User: The target is a ribosomal subunit interface protein from Candidatus Woesearchaeota, and the binder is an antibody Fv.

Target sequence: MMIHMEQIKIIGIKELDDKEVETVNRLAKEYYGKIQRAIKNLTSVVMHIKSYEKTGNRKKYSVSLKVVAPTRTFDSKAAEWELAKALHMAFNKVERMIEHRFHD

Starting Fv: VH: EVQLVQSGAEVKKPGASVKVSCKASGYTFTIYSMHWVRQAPGQGLEWIGYINLDNGKTTYRRKFQGRVTMTADTSTSTVYMELSSLRSEDTAVYYCARDYYIVLNNNVLAYWGQGTLVTVSS VL: DVQVTQSPSSLSASVGDRVTITCRSSQSFVDSNGNDLLSWYLHKPGKAPQLLIYEASSRYSGVPDRFSGSGSGTDFTLTISSLQPEDFATYYCQQSDKNTVTFGQGTKVEIK

A model of the two together, with the target as the first chain:
């Protein structure tokens, strides 16, 4: 029944190149679906992506994630040299927090 | 390297149907939507509709409801648009186009096929 | 239905001229980040359309700096700061309403 990811806001996506946008599209869709199924009445997901150019023309990525439910917010951060890894780590942290909170 | 490669030109008589294909490569096919847009001679771009490849749902411009069918074959990464009951005013170049972002739901059409000329003449 | 009107329908200009094209939509739509759902495309005969501007003012990858978009709500502008020979084309704005897409009627830019 998912038509759009209307509850996700992504700050910093305009600073990414085409390949990075493809990575965000793929991973955000996958994880959002998991989070939406795990949280009754999910209110919003806010993601902030920042990139930092370092010596040697290498980029490091910081992904911050805030998942809002009616009575609780789940937050995570991850920083990695690969965008996909930063996304995986940020989402996995939130997923573990959600599972722990709702599976007691 | 997103690529959209369309089938070749078609010549059809009024009342017939045409089925145009759009083969995709270079990306994860099933997470995007595919749009179809046409341009008749001397006219502007006209949006026809789209198919969401994640769930198979279609949305068509009201003008085309009942005459257009969009389908996909995920095993070949190909989208099809079939237009039936053809008339001379359906003569146009037909394009497939893919969204740039799925996470923003904004229908920004960044990637386009080369176009397929469909000529309807008696 | 959403109505999208471009002005002018056509214009003639010389290389180096500043060209301004306007787009008016009957309704305003924004994405989940609050950005206007308005894009600009360039289309040359025999070629596929090319995305120039999305979200009213964001330049697509590889688009030259002479192209800029502005405006908000229902009124938008595409500006070409110094027209080049390769800019001879028809330009379209596109309004999205989340489920459907509406193109303006086009603005043909001819080299004088």

What is the site like?

Expert: It spans helices, a short strand and a loop near the target's N-terminus. All structures and outcomes here are computed predictions, untested by experiment. Numbering is sequential along each chain.

Heavy Tyr100, Tyr101, Ile102 and Val103 lie across target Met5, Ile10, Ile13, Asp18, Val21, Asn25 and Lys29. Salt bridges join heavy Arg98 to target Glu22, heavy Asp54 to target Lys29, and light Glu55 to target Lys14. Light Ser32 and Asn33 hydrogen-bond to the target strand's backbone.

User: Say whether heavy D54E raises predicted binding.

Expert: It doesn't; predicted binding is flat. Either acid rests against target Lys29 and forms a salt bridge, so the extra length seems to add nothing. The starting design remains the incumbent, the best so far.

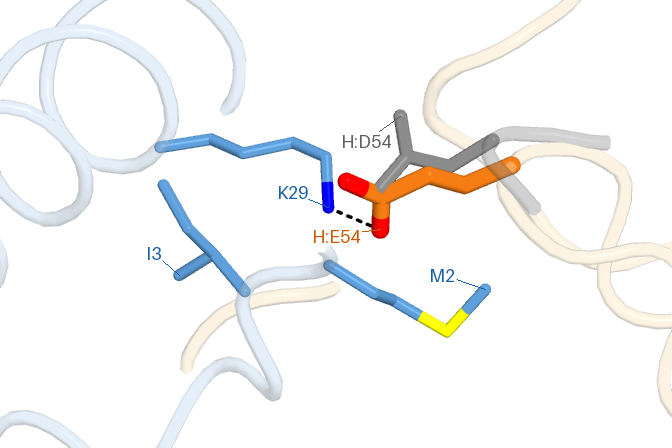
Heavy D54E near target Met2 and Lys29, with the old side chain gray, the new one orange and target residues blue. Each close-up shows one of several predicted models, with close polar atoms joined by dashes; the description keeps to bonds found in a majority of the models.

User: State whether heavy R98Q/light S32R is favourable or unfavourable for modelled binding.

Expert: Strongly unfavourable. Heavy Arg98 pairs with target Glu22, a salt bridge glutamine cannot make, and light Ser32 bonds to target Ile8's backbone, where arginine may be too bulky. The variant has no reliable pose, and neither swap can be singled out.

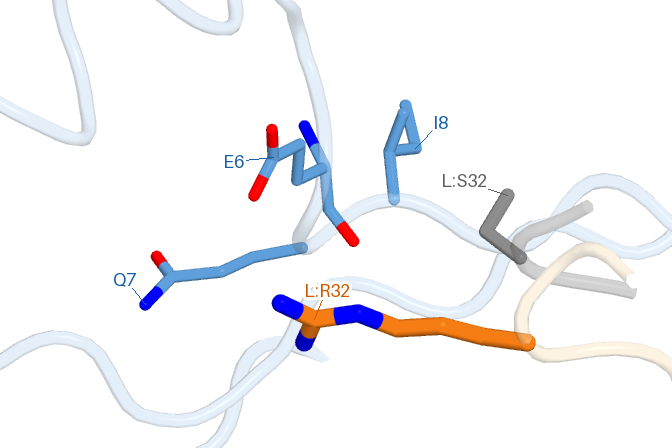
Light S32R, laid onto the earlier pose, beside target Glu6, Gln7 and Ile8.

User: Is light S32H/N33Y predicted to bind more strongly than the incumbent?

Expert: No, weaker. The small originals hydrogen-bond to the backbone of target Ile8 and Ile10. Two rings may crowd that strand, though their placement is uncertain.

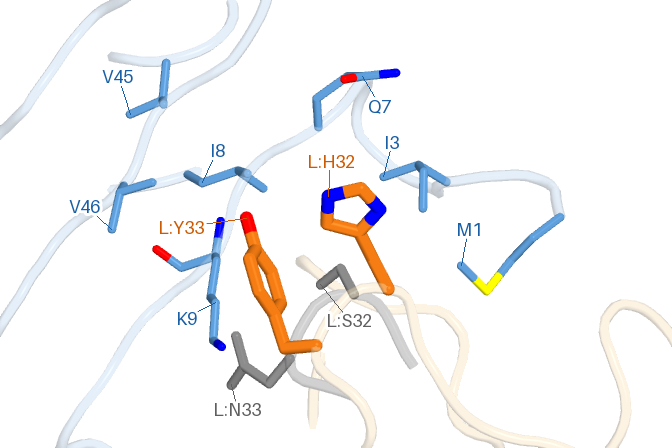
Light S32H/N33Y near target Gln7, Ile8 and Lys9.

User: Heavy N55T/L104I: keep or toss?

Expert: Either. Predicted binding is unaffected, so the incumbent stays. Heavy position 55 moves from grazing target Met2 to resting on it, while heavy 104 loses a faint touch on target Ile13. Both contacts may be minor, or the changes may cancel.

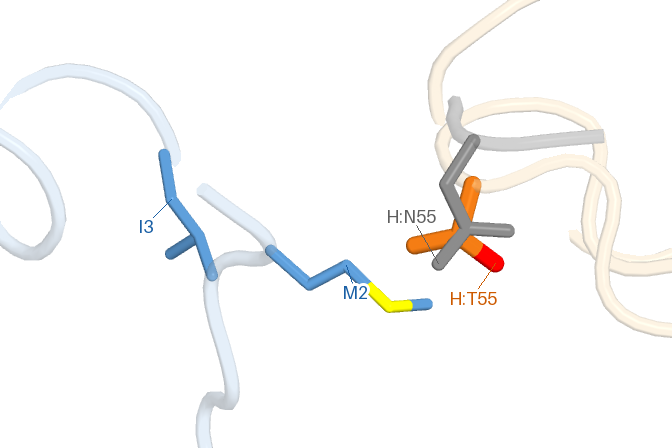
Heavy N55T beside target Met2 and Ile3.

User: Say whether heavy Y101P raises expected binding.

Expert: It doesn't; it lowers it sharply. The tyrosine covers target Ile13 and Val21. Proline removes that aromatic surface and may distort the loop, but no dependable pose emerges to confirm this.

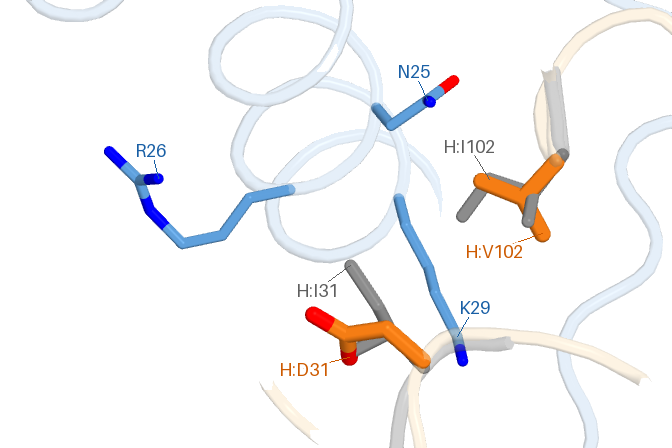
Heavy Y101P near target Ile13 and Val21.

User: Is heavy Y101A favourable or unfavourable?

Expert: Unfavourable for predicted binding, though less so than proline. The pose is again uncertain. Alanine lacks proline's backbone constraint, which suggests that covering target Ile13 and Val21 matters in itself.

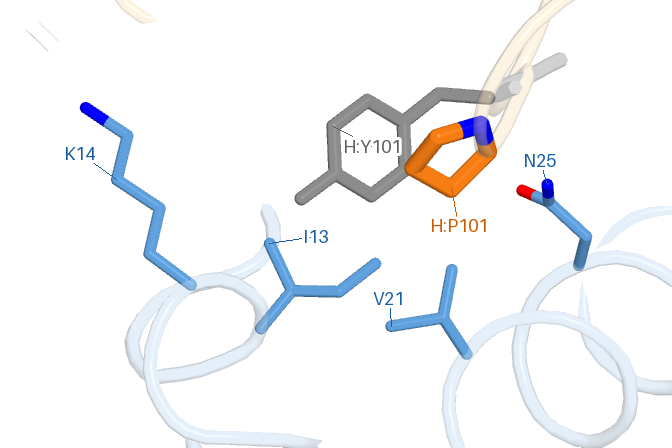
Heavy Y101A near target Ile13 and Val21.

User: Is light N35D a stronger binder than the incumbent?

Expert: Yes, it is predicted stronger and becomes the incumbent. Asparagine only brushes target Lys14, whereas aspartate forms a salt bridge with it, adding a complementary charge with almost no change in size.

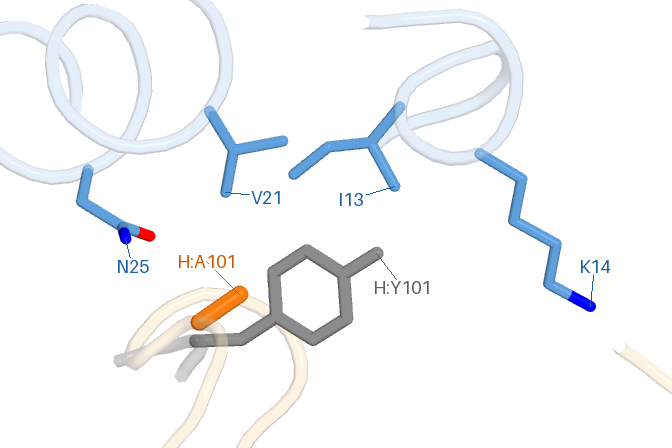
Light N35D beside target Lys14.

User: Heavy I102L: keep or toss?

Expert: Toss; modelled binding worsens. Both residues make a backbone hydrogen bond to target Asn25 and lie against it and Lys29. Heavy Val103 even gains contact with that asparagine, so the contacts don't explain the loss.

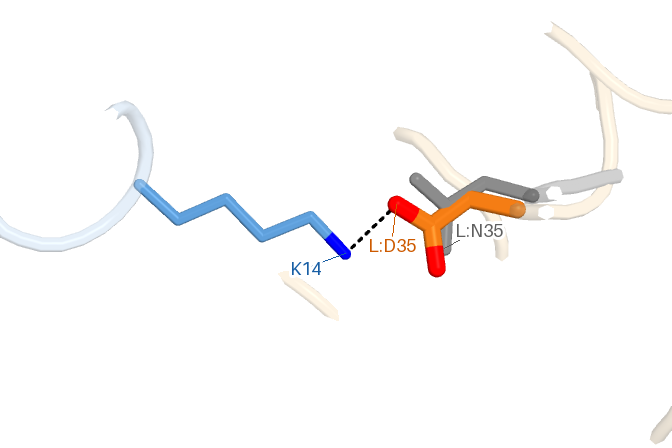
Heavy I102L beside target Asn25 and Lys29.

User: Say whether heavy K57E raises binding.

Expert: It doesn't; computed binding is level, and the incumbent stands. The lysine has no stable contact, while glutamate meets target Met2, whose side chain offers no charge to pair with.

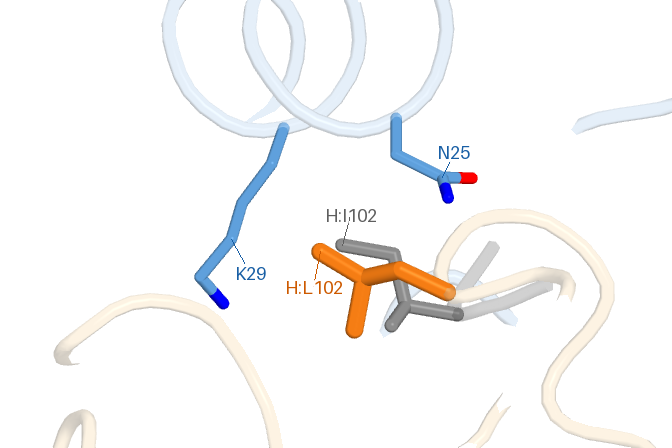
Heavy K57E near target Met1 and Met2.

User: State whether light S32T is favourable or unfavourable.

Expert: Favourable for predicted binding, so it joins light N35D in the incumbent. Threonine keeps the hydrogen bond to target Ile8's backbone, and its packing shifts from target Gln7 to Glu6. The added methyl plausibly improves the fit while preserving the hydroxyl.

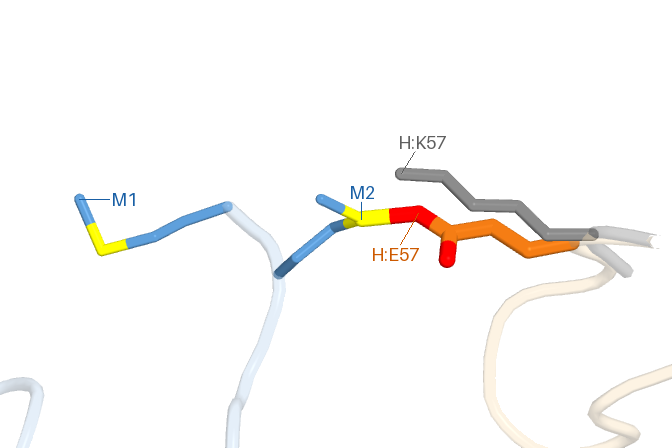
Light S32T beside target Glu6, Gln7 and Ile8.

User: Is heavy I102L/light S28F stronger than the incumbent?

Expert: No, it is predicted far weaker. Heavy Leu102 retains the contacts with target Asn25 and Lys29, light position 28 has no lasting contact either way, and light Asn33 gains packing on target Ile10. None of that explains the drop, though leucine's earlier loss suggests it contributes.

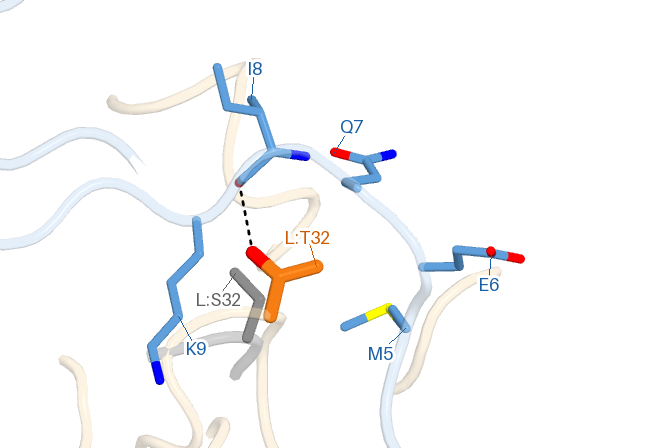
Heavy I102L near target Met5, Asn25 and Lys29.

User: Heavy I31D/I102V was tried earlier, on the starting design, between N55T/L104I and Y101P. Keep or toss?

Expert: Toss; predicted binding worsens against that design. Heavy Ile31 leans on target Arg26 and Lys29, and heavy Ile102 on target Asn25 and Lys29. Both swaps remove nonpolar surface, but the variant cannot be placed confidently.

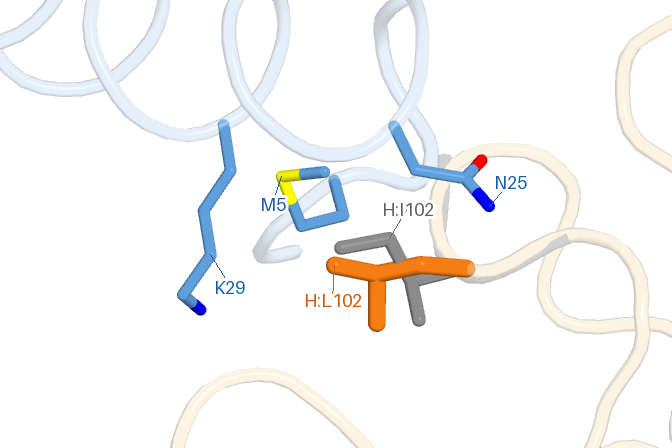
Heavy I102L, the other swap at position 102, near target Asn25 and Lys29.

User: Say whether heavy I31D alone raises binding.

Expert: It doesn't; predicted binding falls. Aspartate gains a salt bridge and a backbone hydrogen bond with target Lys29 but gives up isoleucine's packing on target Arg26 and Lys29. Covering their long hydrocarbon stems appears worth more than an exposed charge pair.

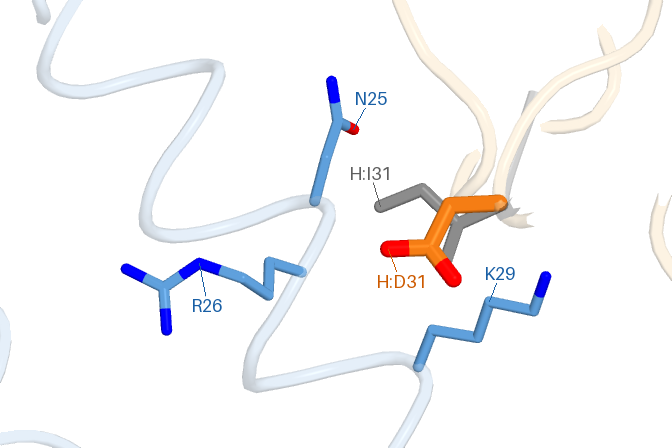
Heavy I31D beside target Arg26 and Lys29.

User: Is heavy N105T/Y111H favourable or unfavourable?

Expert: Very unfavourable for modelled binding. Heavy position 105 has no stable contact before or after, and heavy 111 goes from skimming target Asp18 and Glu22 to skimming only Glu22. Such small changes leave this step unexplained.

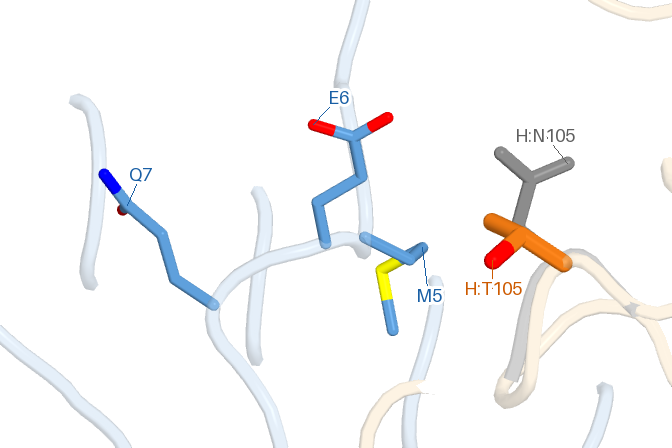
Heavy N105T near target Met5, Glu6 and Gln7.

User: Is light F29L a stronger binder than the incumbent?

Expert: No, it is predicted weaker. Neither residue steadily touches the target, yet light Thr32 and Asn33 lose their bonds to the backbone of target Ile8 and Ile10, while light Tyr54 gains contact with target Lys14. The phenylalanine may brace its loop from within.

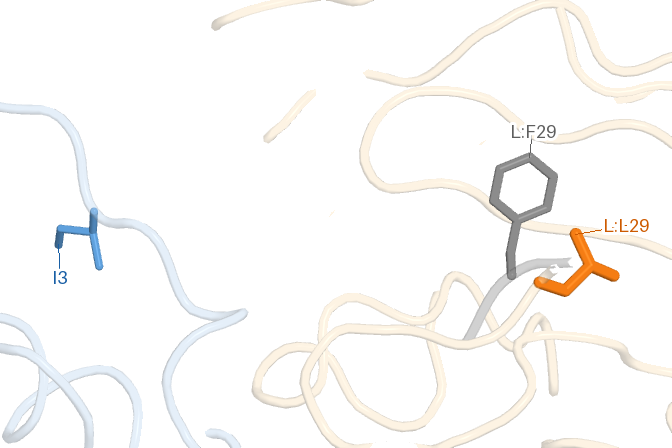
Light F29L with target Ile3.

User: Heavy Y27H/Y111R: keep or toss?

Expert: Toss; expected binding worsens greatly. Heavy position 27 still just grazes target Glu22, while heavy 111 trades faint contacts for a salt bridge to target Asp18. Heavy Ile31 and light Tyr54 gain packing, but light Glu55's packing and light Ser58's hydrogen bond on target Lys14 disappear. Either tyrosine may support the Fv's shape.

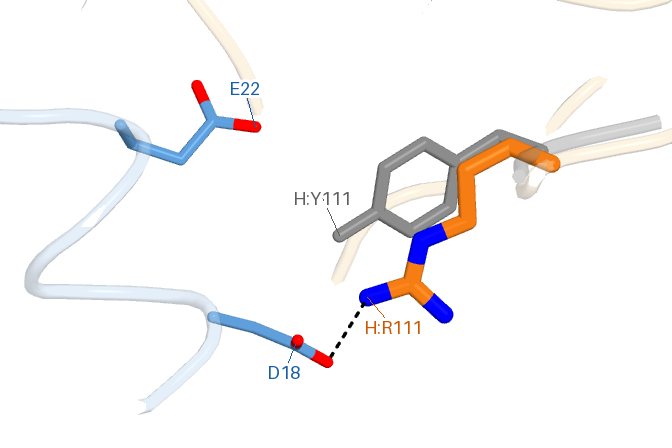
Heavy Y111R beside target Asp18 and Glu22.

User: Say whether light S61F raises binding.

Expert: It doesn't; it lowers computed binding. Serine barely reaches target Asp18, whereas phenylalanine lies on target Asp17, and light Tyr60 gains a hydrogen bond to target Asp18. The added contacts don't account for the loss, though a nonpolar ring may suit this acidic patch poorly.

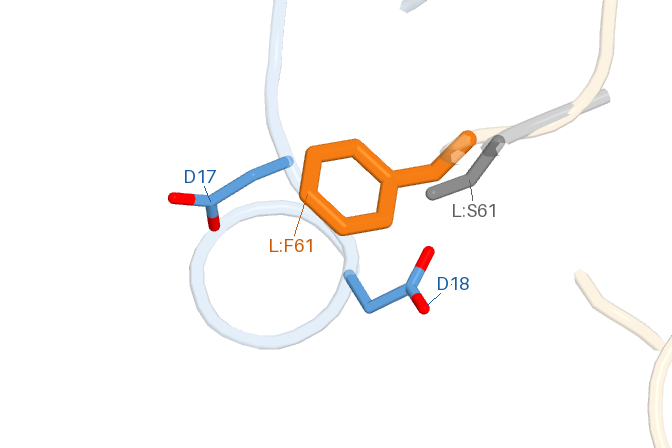
Light S61F beside target Asp17 and Asp18.

User: State whether heavy Y101F/light Y60R is favourable or unfavourable.

Expert: Favourable for predicted binding, and both swaps enter the incumbent. Heavy Phe101 still covers target Ile13 and Val21, and light Arg60 turns a glancing contact with target Asp18 into a salt bridge. Light Tyr54 and Ser61 settle against target Lys14 and Asp17, respectively. Heavy Asp54 loses packing on target Lys29, and light Ser58 its bond to target Lys14. The new charge pair is a plausible cause, but neither swap is tested alone.

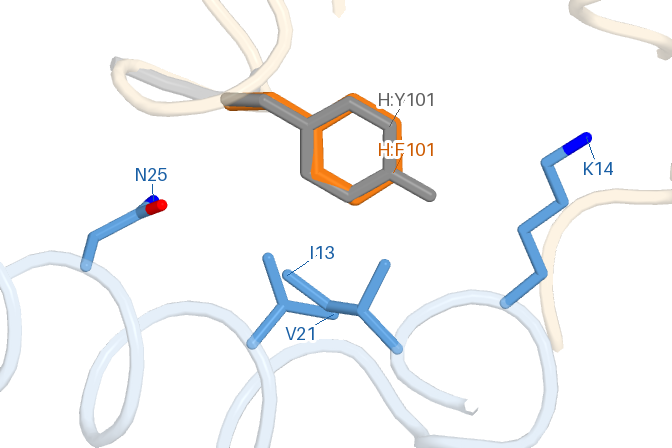
Heavy Y101F beside target Ile13 and Val21.

User: Which design is best overall?

Expert: The one carrying heavy Y101F and light S32T/N35D/Y60R. It is predicted to bind far better than the start, with moderate confidence in its interface.

Final Fv: VH: EVQLVQSGAEVKKPGASVKVSCKASGYTFTIYSMHWVRQAPGQGLEWIGYINLDNGKTTYRRKFQGRVTMTADTSTSTVYMELSSLRSEDTAVYYCARDYFIVLNNNVLAYWGQGTLVTVSS VL: DVQVTQSPSSLSASVGDRVTITCRSSQSFVDTNGDDLLSWYLHKPGKAPQLLIYEASSRRSGVPDRFSGSGSGTDFTLTISSLQPEDFATYYCQQSDKNTVTFGQGTKVEIK

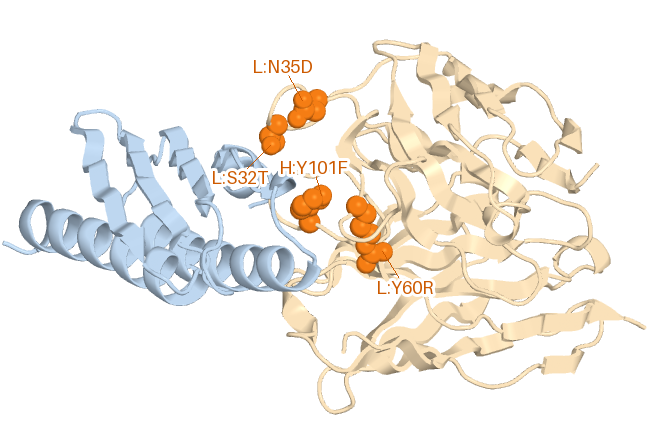
The final complex, with the target pale blue, the binder pale orange and side chains changed from the start as orange spheres.

User: What does this target want from a binder?

Expert: The predictions favor a nonpolar centre on the heavy chain: an aromatic ring at 101 over target Ile13 and Val21, and isoleucines at 31 and 102 against target Asn25, Arg26 and Lys29. Heavy Tyr32 and Tyr100 add hydrogen bonds, though neither is varied.

Around that centre, they favor complementary charges: light Asp35 and Glu55 at target Lys14, light Arg60 at target Asp18, heavy Arg98 at target Glu22, and either acid at heavy 54 for target Lys29. The target strand suits small polar residues, such as light Thr32 and Asn33.

They disfavor bulk along that strand, proline or alanine at heavy 101, leucine at heavy 102, aspartate at heavy 31 and phenylalanine at light 61. They also favor preserving aromatics that make little target contact, namely light Phe29 and possibly heavy Tyr111.